# Side-chain replacements in a nanobody against a DUF5680 protein

The target is a DUF5680 domain-containing protein from Candidatus Campbellbacteria.

Target sequence: MSDELRRIAEGVRVVGFESGRNISQITVQDIQDFYWEAMQTVGWPTEKVNPCNNHVKPGYKYLRHQIGRFIFVDEWSSHANGRSEGKTTIWFGFNPVWVMSYCGWYPKEVIPFLKVALMEMIEARHFTGGRGNNYYYDKNYPDLAYFNDVERAKLFSGFVGEEKIYKSINDGSDNTLVGLHRYQGMSLI

Starting nanobody, numbered sequentially along the chain: AVQLQASGGGFVQPGGSLRLSCAASGFTFGIIEMGWFRQAPGKEREFVSAIEISSNTPYYADSVKGRFTISRDNSKNTVYLQMNSLRAEDTATYYCAALVFSPGSGVLPKVYWGQGTQVTVSS

Folding the sequences together gives this model.
């Protein structure tokens, strides 16, 4: 967690959050800084926190984090066939300020690779669209490659795209799509 | 049933003071944040002040900073808005709001609204 975000979360004032600011004075960069803190602390790829069951919405799981007035919620449906839909939302006080909606499928056997691919962007804290970098390969998963194709601007404030995992067969001469996730997100301020 | 009861509105001269209260009832768990919004006729509802419950950190709109003070009574789930140096532009219906994060409201934050209390500042 960055020192600046930690100070905001603990109620210590920083230059960007001076006394007397109302909730309309936070910036998209403030939301993005919190997004990284939340993803590094409770994000699904980290495996640091087990997802909770949503008792009000059976079949859904969630991860959630709060620092001061910032609240992060990632909620999704979990299905045996690997299909899922969900939404990540960020709130500041009474206002929703950011959202990403997604749906897709990933079979259980590719999930360990997917998590490693997504962690690379989270650790770098550099948004390139969606949940991961445009491309990821890991020699510990020599047959798998991750792609993330952003259809619109690669800005945290607004993005649309699709991530995919391909499996190489026939010594790399062919590739089979083994999972995908479509997404869109935007700032609400 | 969750309820927010706002009271303390009234008629006051410019420069005067009023104290609003909002009592929360029916919550079986902690509220994340409580606050006040206001709406004048023909205008959108606007943020006035809030207090984050776990830290007691207050927040204010720029238009009221230095004149209004938000506080709470931990023993009664009640927040107060002390409004000093009132101006004609403070005339509005004032609404209490609570931000709740609980299993009963789902996993997403949910805002509960109280009924309004009228504040009129006029000569």

Nothing here has been assayed: all structures and effects on binding are a model's predictions.

## G to N at 104, G to A at 106

The first variant changes G to N at position 104 and G to A at position 106, both in CDR3, and is predicted to bind more tightly. Position 104 grazes target V56 before and after, while position 106 keeps only a light contact with target R64. The pose shifts, but these contacts explain little; losing two glycines may stiffen the loop. This variant becomes the parent, the design from which subsequent variants are made and against which they are judged.

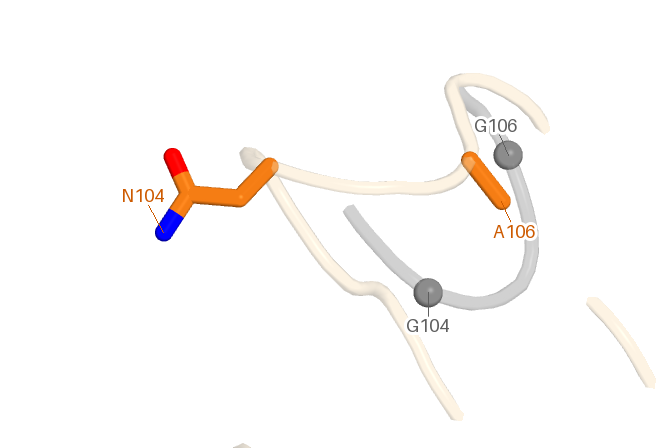
G to N at 104 and G to A at 106, with old side chains gray and new ones orange; target residues, blue in close-ups, are too distant to appear. The close-ups each come from a single predicted structure, whose polar contacts are dashed; the text goes by what most predictions agree on, which may be fewer bonds.

## P to E at 109, Y to R at 112

Changing P to E at position 109 and Y to R at position 112 is expected to hurt greatly. In the parent's CDR3, P109 rests on target I71 and W91, while Y112 has no lasting contact. The variant cannot be placed reliably, possibly because glutamate puts charge against a hydrophobic patch and removes proline's backbone constraint. The parent stays.

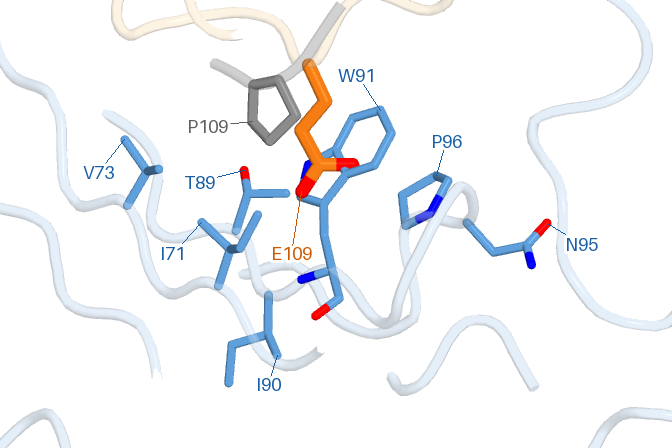
P to E at 109, overlaid on the parent's pose near target I71 and W91.

## E to Y at 33, Y to R at 59

With E to Y at position 33 in CDR1 and Y to R at position 59 in CDR2, predicted binding is much weaker. Both original residues engage target R69, E33 through a salt bridge and Y59 through packing. No dependable pose remains, plausibly because R69 loses its counter-charge and faces another arginine. Neither replacement is kept.

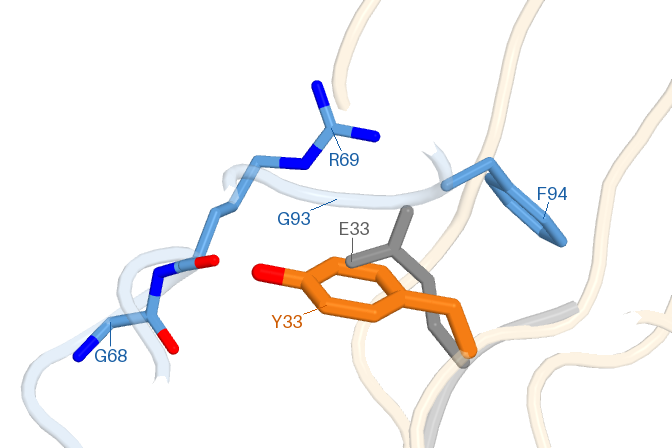
E to Y at 33, overlaid near target R69 and F94.

## P to F at 103, V to F at 111

Two CDR3 replacements, P to F at position 103 and V to F at position 111, are predicted to weaken binding sharply. P103 has no persistent partner, whereas V111 lies against target F94. A phenyl ring may crowd that contact, or losing proline may reshape the loop; the variant's pose is too uncertain to tell. Both are discarded.

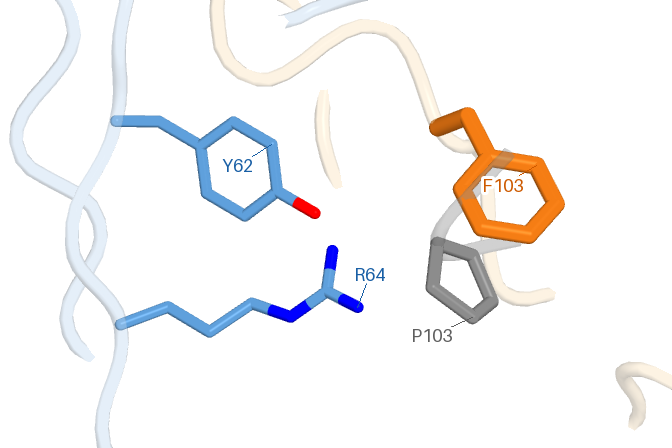
P to F at 103, overlaid near target Y62 and R64.

## E to L at 52, L to G at 108

Changing E to L at position 52 in CDR2 and L to G at position 108 in CDR3 is expected to help. E52 only brushes target Q66 and G68, whereas L52 packs against G68. Leucine may cover this exposed backbone without the cost of burying a charge. G108, by contrast, gives up close packing with target V73.

The pose shifts, bringing binder I32, F47 and Y59 against target Q66, F94 and G20, respectively, while binder L99 leaves target W91. Neither replacement can be credited alone, and both enter the parent.

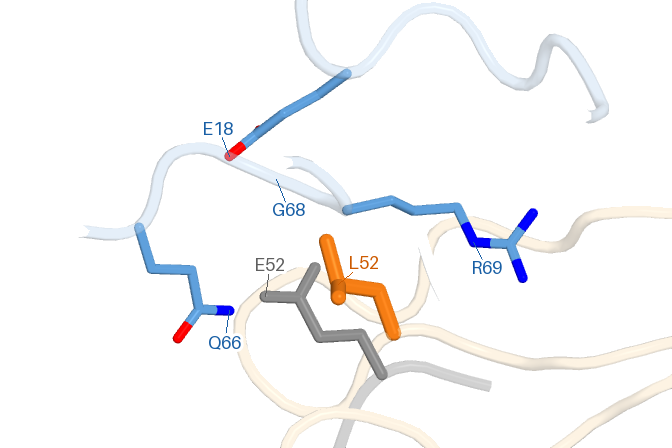
E to L at 52, beside target Q66, G68 and R69.

## E to R at 33, L to H at 99

The variant with E to R at position 33 and L to H at position 99 is predicted to bind far more weakly. It finds no reliable orientation. Charge reversal at 33 probably repels target R69, and polar histidine may be a poor substitute for the CDR3 leucine covering target G93 and F94. The parent is unchanged.

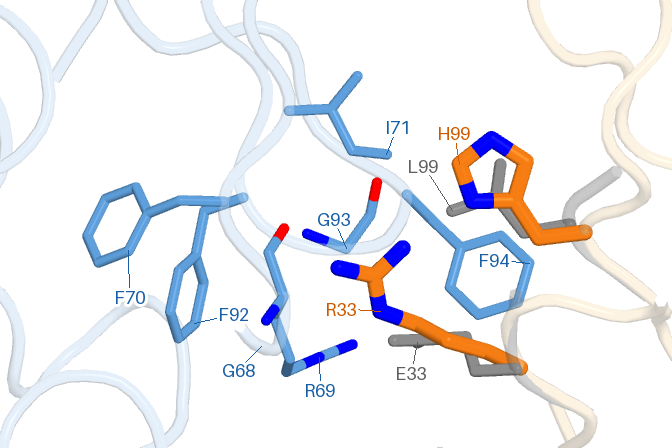
E to R at 33 and L to H at 99, overlaid near target R69, G93 and F94.

## S to N at 55, N to W at 104

After S to N at position 55 and N to W at position 104, predicted binding is about the same. In CDR2, a faint contact with target E18 gives way to a hydrogen bond from N55 to the backbone of target E10. W104 finds no steady partner. The shifted pose gains contacts with target E10, G11 and R64 but loses others with G20, R21 and F94, so the effects may cancel. Neither replacement is retained.

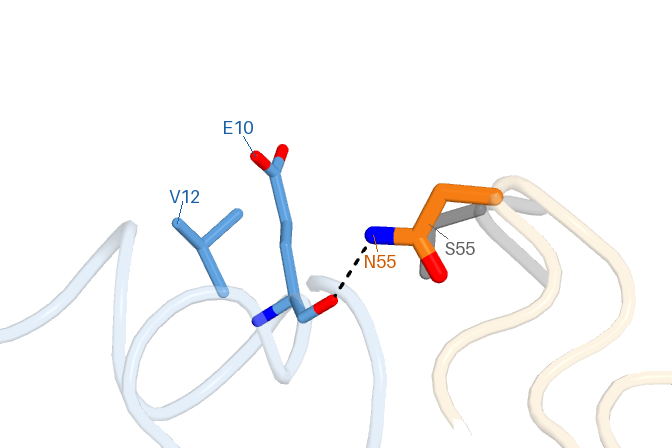
S to N at 55, beside target E10 and V12.

## A to V at 50, A to G at 106

Changing A to V at position 50 and A to G at position 106 leaves predicted binding essentially level. Position 50, in CDR2, skims target R69 and F94 with either side chain, and position 106 trades a slight contact with target V56 for one with N54. Binder F47 leaves target F94. These marginal positions seem to tolerate small nonpolar changes, and the parent stands.

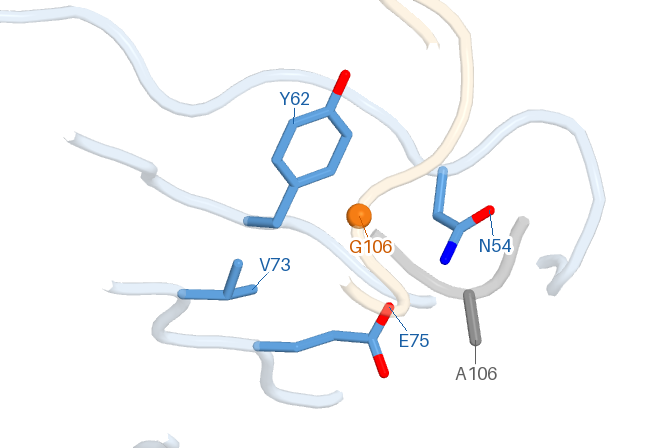
A to G at 106, near target N54, Y62 and E75.

## L to I at 52, L to N at 99

Together, L to I at position 52 and L to N at position 99 are expected to hurt. Position 52 moves its packing from target G68 to R69. N99 still meets target F94 and hydrogen-bonds to the backbone of G93, but the pose shifts and loses packing with target Q66 and G20, and between binder F47 and target F94. The new bond may not repay those losses and the burial of an amide. Both replacements are dropped.

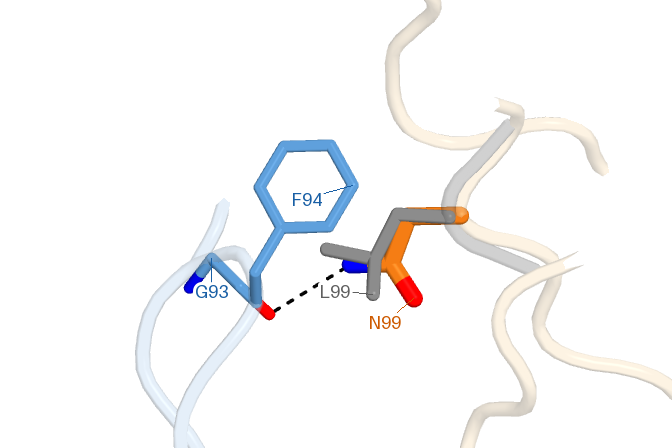
L to N at 99, beside target G93 and F94.

## E to Y at 33, Y to S at 59

Predicted binding is far weaker with E to Y at position 33 and Y to S at position 59. The parent's Y59 spans target G20, R21 and R69, a surface too broad for serine, and tyrosine at 33 cannot form a salt bridge. Either loss could explain why no trustworthy pose emerges. The parent remains.

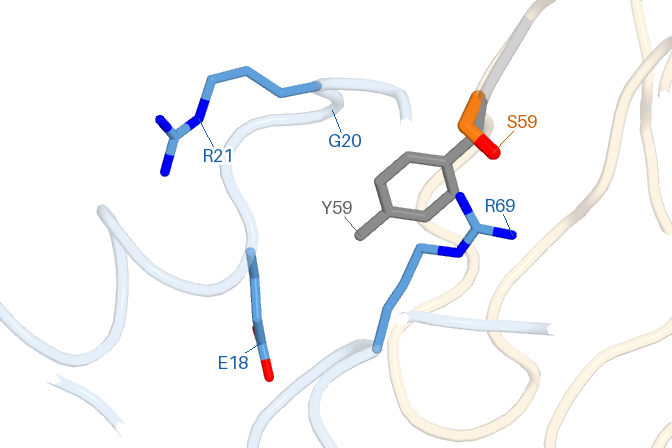
Y to S at 59, overlaid near target G20, R21 and R69.

## A to R at 97, F to Q at 101

Changing A to R at position 97 and F to Q at position 101 is predicted to weaken binding greatly. In CDR3, A97 sits against target F94, and F101 against target R64 and I71. Arginine may be too bulky for alanine's place, while glutamine lacks the flat packing face of phenylalanine. The variant has no well-defined pose and is set aside.

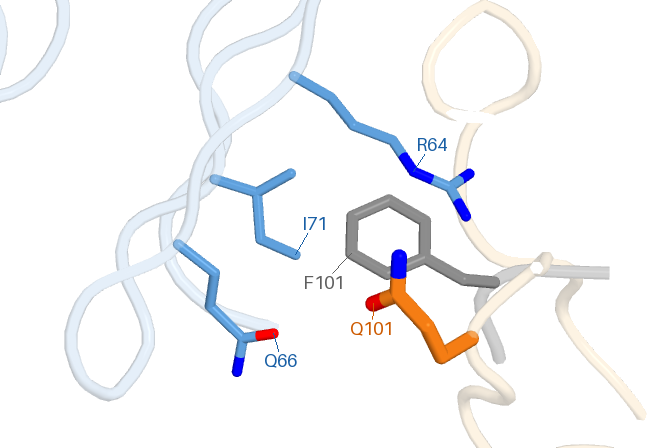
F to Q at 101, overlaid near target R64, Q66 and I71.

## S to N at 102, G to L at 108

With S to N at position 102 and G to L at position 108, predicted binding is stronger. Position 102 has no stable target contact either way, but the restored L108 again packs against target V73. Binder L99 regains target W91 and binder F47 moves from target F94 to N22, although contacts with target Q66 and R21 lapse.

Better hydrophobic coverage is a plausible cause. If so, the earlier improvement came despite G108, though no variant isolates that position. Both replacements pass into the parent.

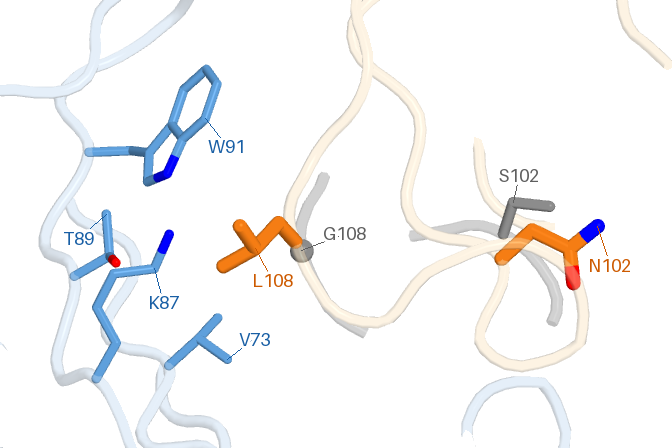
G to L at 108 and S to N at 102, with target V73, T89 and W91.

## Y to D at 59, V to I at 107

The pair Y to D at position 59 and V to I at position 107 is expected to hurt severely. D59 forms a salt bridge with target R69 but no longer covers G20. V107 fits against target N54, Y62 and E75, whereas the larger I107 merely grazes N54. The shifted pose also loses the backbone hydrogen bond from binder Y60 to target N22. An extra salt bridge apparently cannot offset the poorer fit, and the parent stays.

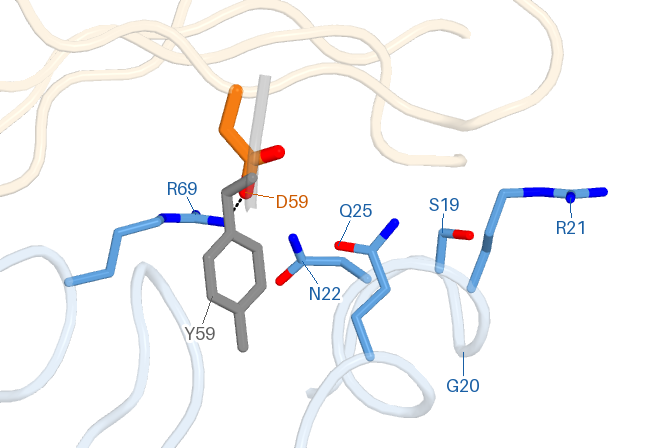
Y to D at 59, near target G20, N22 and R69.

## L to H at 52, P to V at 103

The variant carrying L to H at position 52 and P to V at position 103 is predicted to bind much more weakly. H52 keeps the packing against target G68 and adds a hydrogen bond to its backbone, while position 103 stays peripheral, near target Y62. Elsewhere, binder F101 gains packing as F47 and L99 lose some. The contacts do not explain so large a drop. Neither replacement is kept.

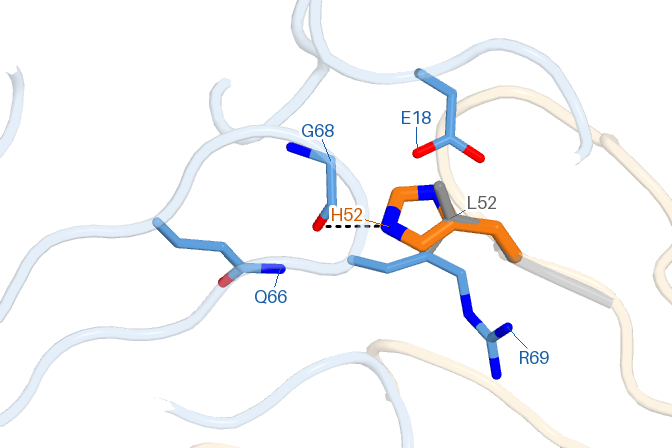
L to H at 52, beside target Q66, G68 and R69.

## V to E at 107, P to L at 109

Changing V to E at position 107 and P to L at position 109 makes predicted binding far weaker. Glutamate may be repelled by target E75, which V107 normally touches. Leucine is hydrophobic enough for target I71 and W91 but may not hold the loop as proline does. With its placement unresolved, the variant is discarded.

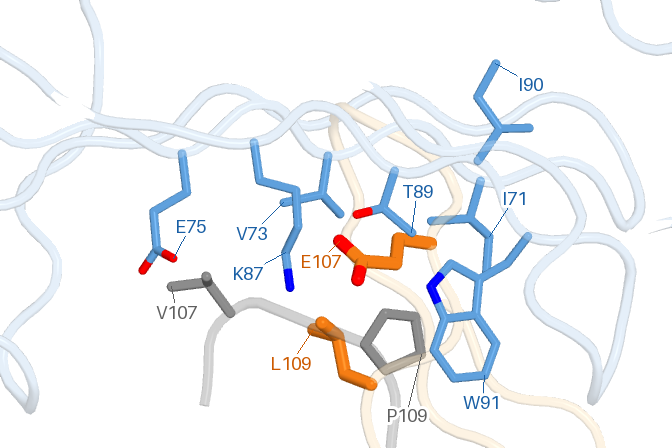
P to L at 109 and V to E at 107, overlaid near target I71, E75 and W91.

## A to D at 50, L to A at 99

The replacements A to D at position 50 and L to A at position 99 are expected to hurt greatly. No convincing pose results. Alanine is probably too short to cover target W91, G93 and F94 as L99 does, and D50, although near target R69, might bury a charge beside F94. The parent is retained.

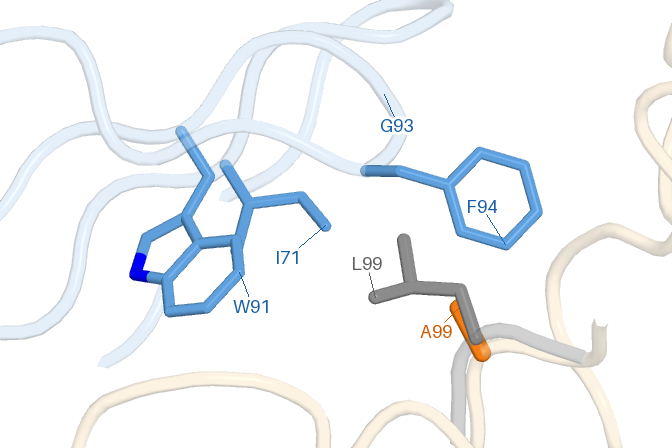
L to A at 99, overlaid near target W91, G93 and F94.

## L to P at 99, L to K at 108

Changing L to P at position 99 and L to K at position 108 is predicted to weaken binding drastically. Both leucines cover hydrophobic target surface, around F94 and V73 respectively, and without them the pose is uncertain. Proline may distort the base of CDR3, and lysine would bring charge to a nonpolar contact. Both are dropped.

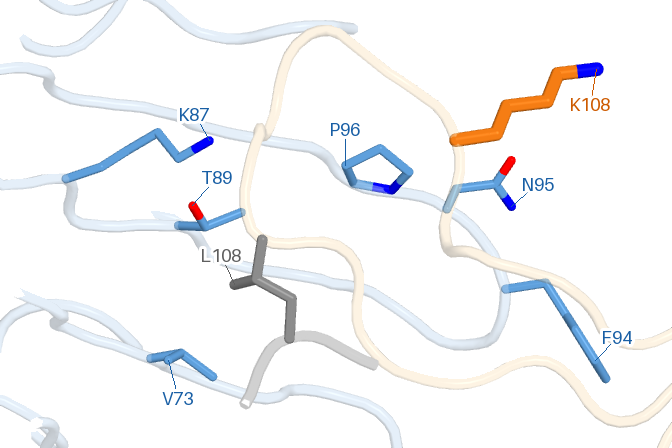
L to K at 108, overlaid near target V73, K87 and T89.

## The resulting design and what the target favors

The best design is predicted to bind far more tightly than the start, with a confidently modelled interface. It carries E to L at position 52, S to N at position 102, G to N at position 104 and G to A at position 106.

Final sequence: AVQLQASGGGFVQPGGSLRLSCAASGFTFGIIEMGWFRQAPGKEREFVSAILISSNTPYYADSVKGRFTISRDNSKNTVYLQMNSLRAEDTATYYCAALVFNPNSAVLPKVYWGQGTQVTVSS

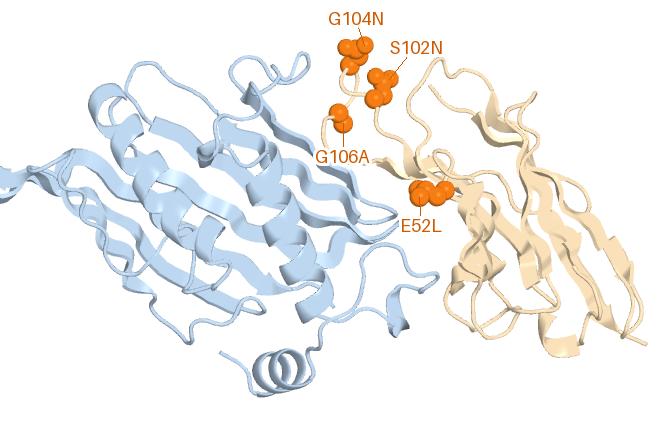
The whole complex, with the target pale blue, the binder pale orange and side chains that differ from the start as orange spheres.

The predictions favor close hydrophobic coverage of target I71, V73, W91 and F94. Binder I32, L108 and P109 cover the strand residues, L99 reaches from W91 to F94, and binder F37, A97 and V111 gather around F94. Alongside them, the binder's aromatic F101 meets target Y62 and R64, and its compact V107 fits among target N54, Y62 and E75.

Around target R69, the favored arrangement is an acidic side chain at binder position 33, a broad aromatic one at 59 and leucine at 52 against target G68. Positions 55, 104 and 106 appear more permissive.

Because every variant pairs two replacements, lessons about single positions remain inferences. Within that limit, the predictions argue against removing the charge at 33, placing charges on the hydrophobic patch, enlarging 97 or 111, and replacing L99, P103 or P109. They favor preserving the overall packing over adding an isolated hydrogen bond or salt bridge.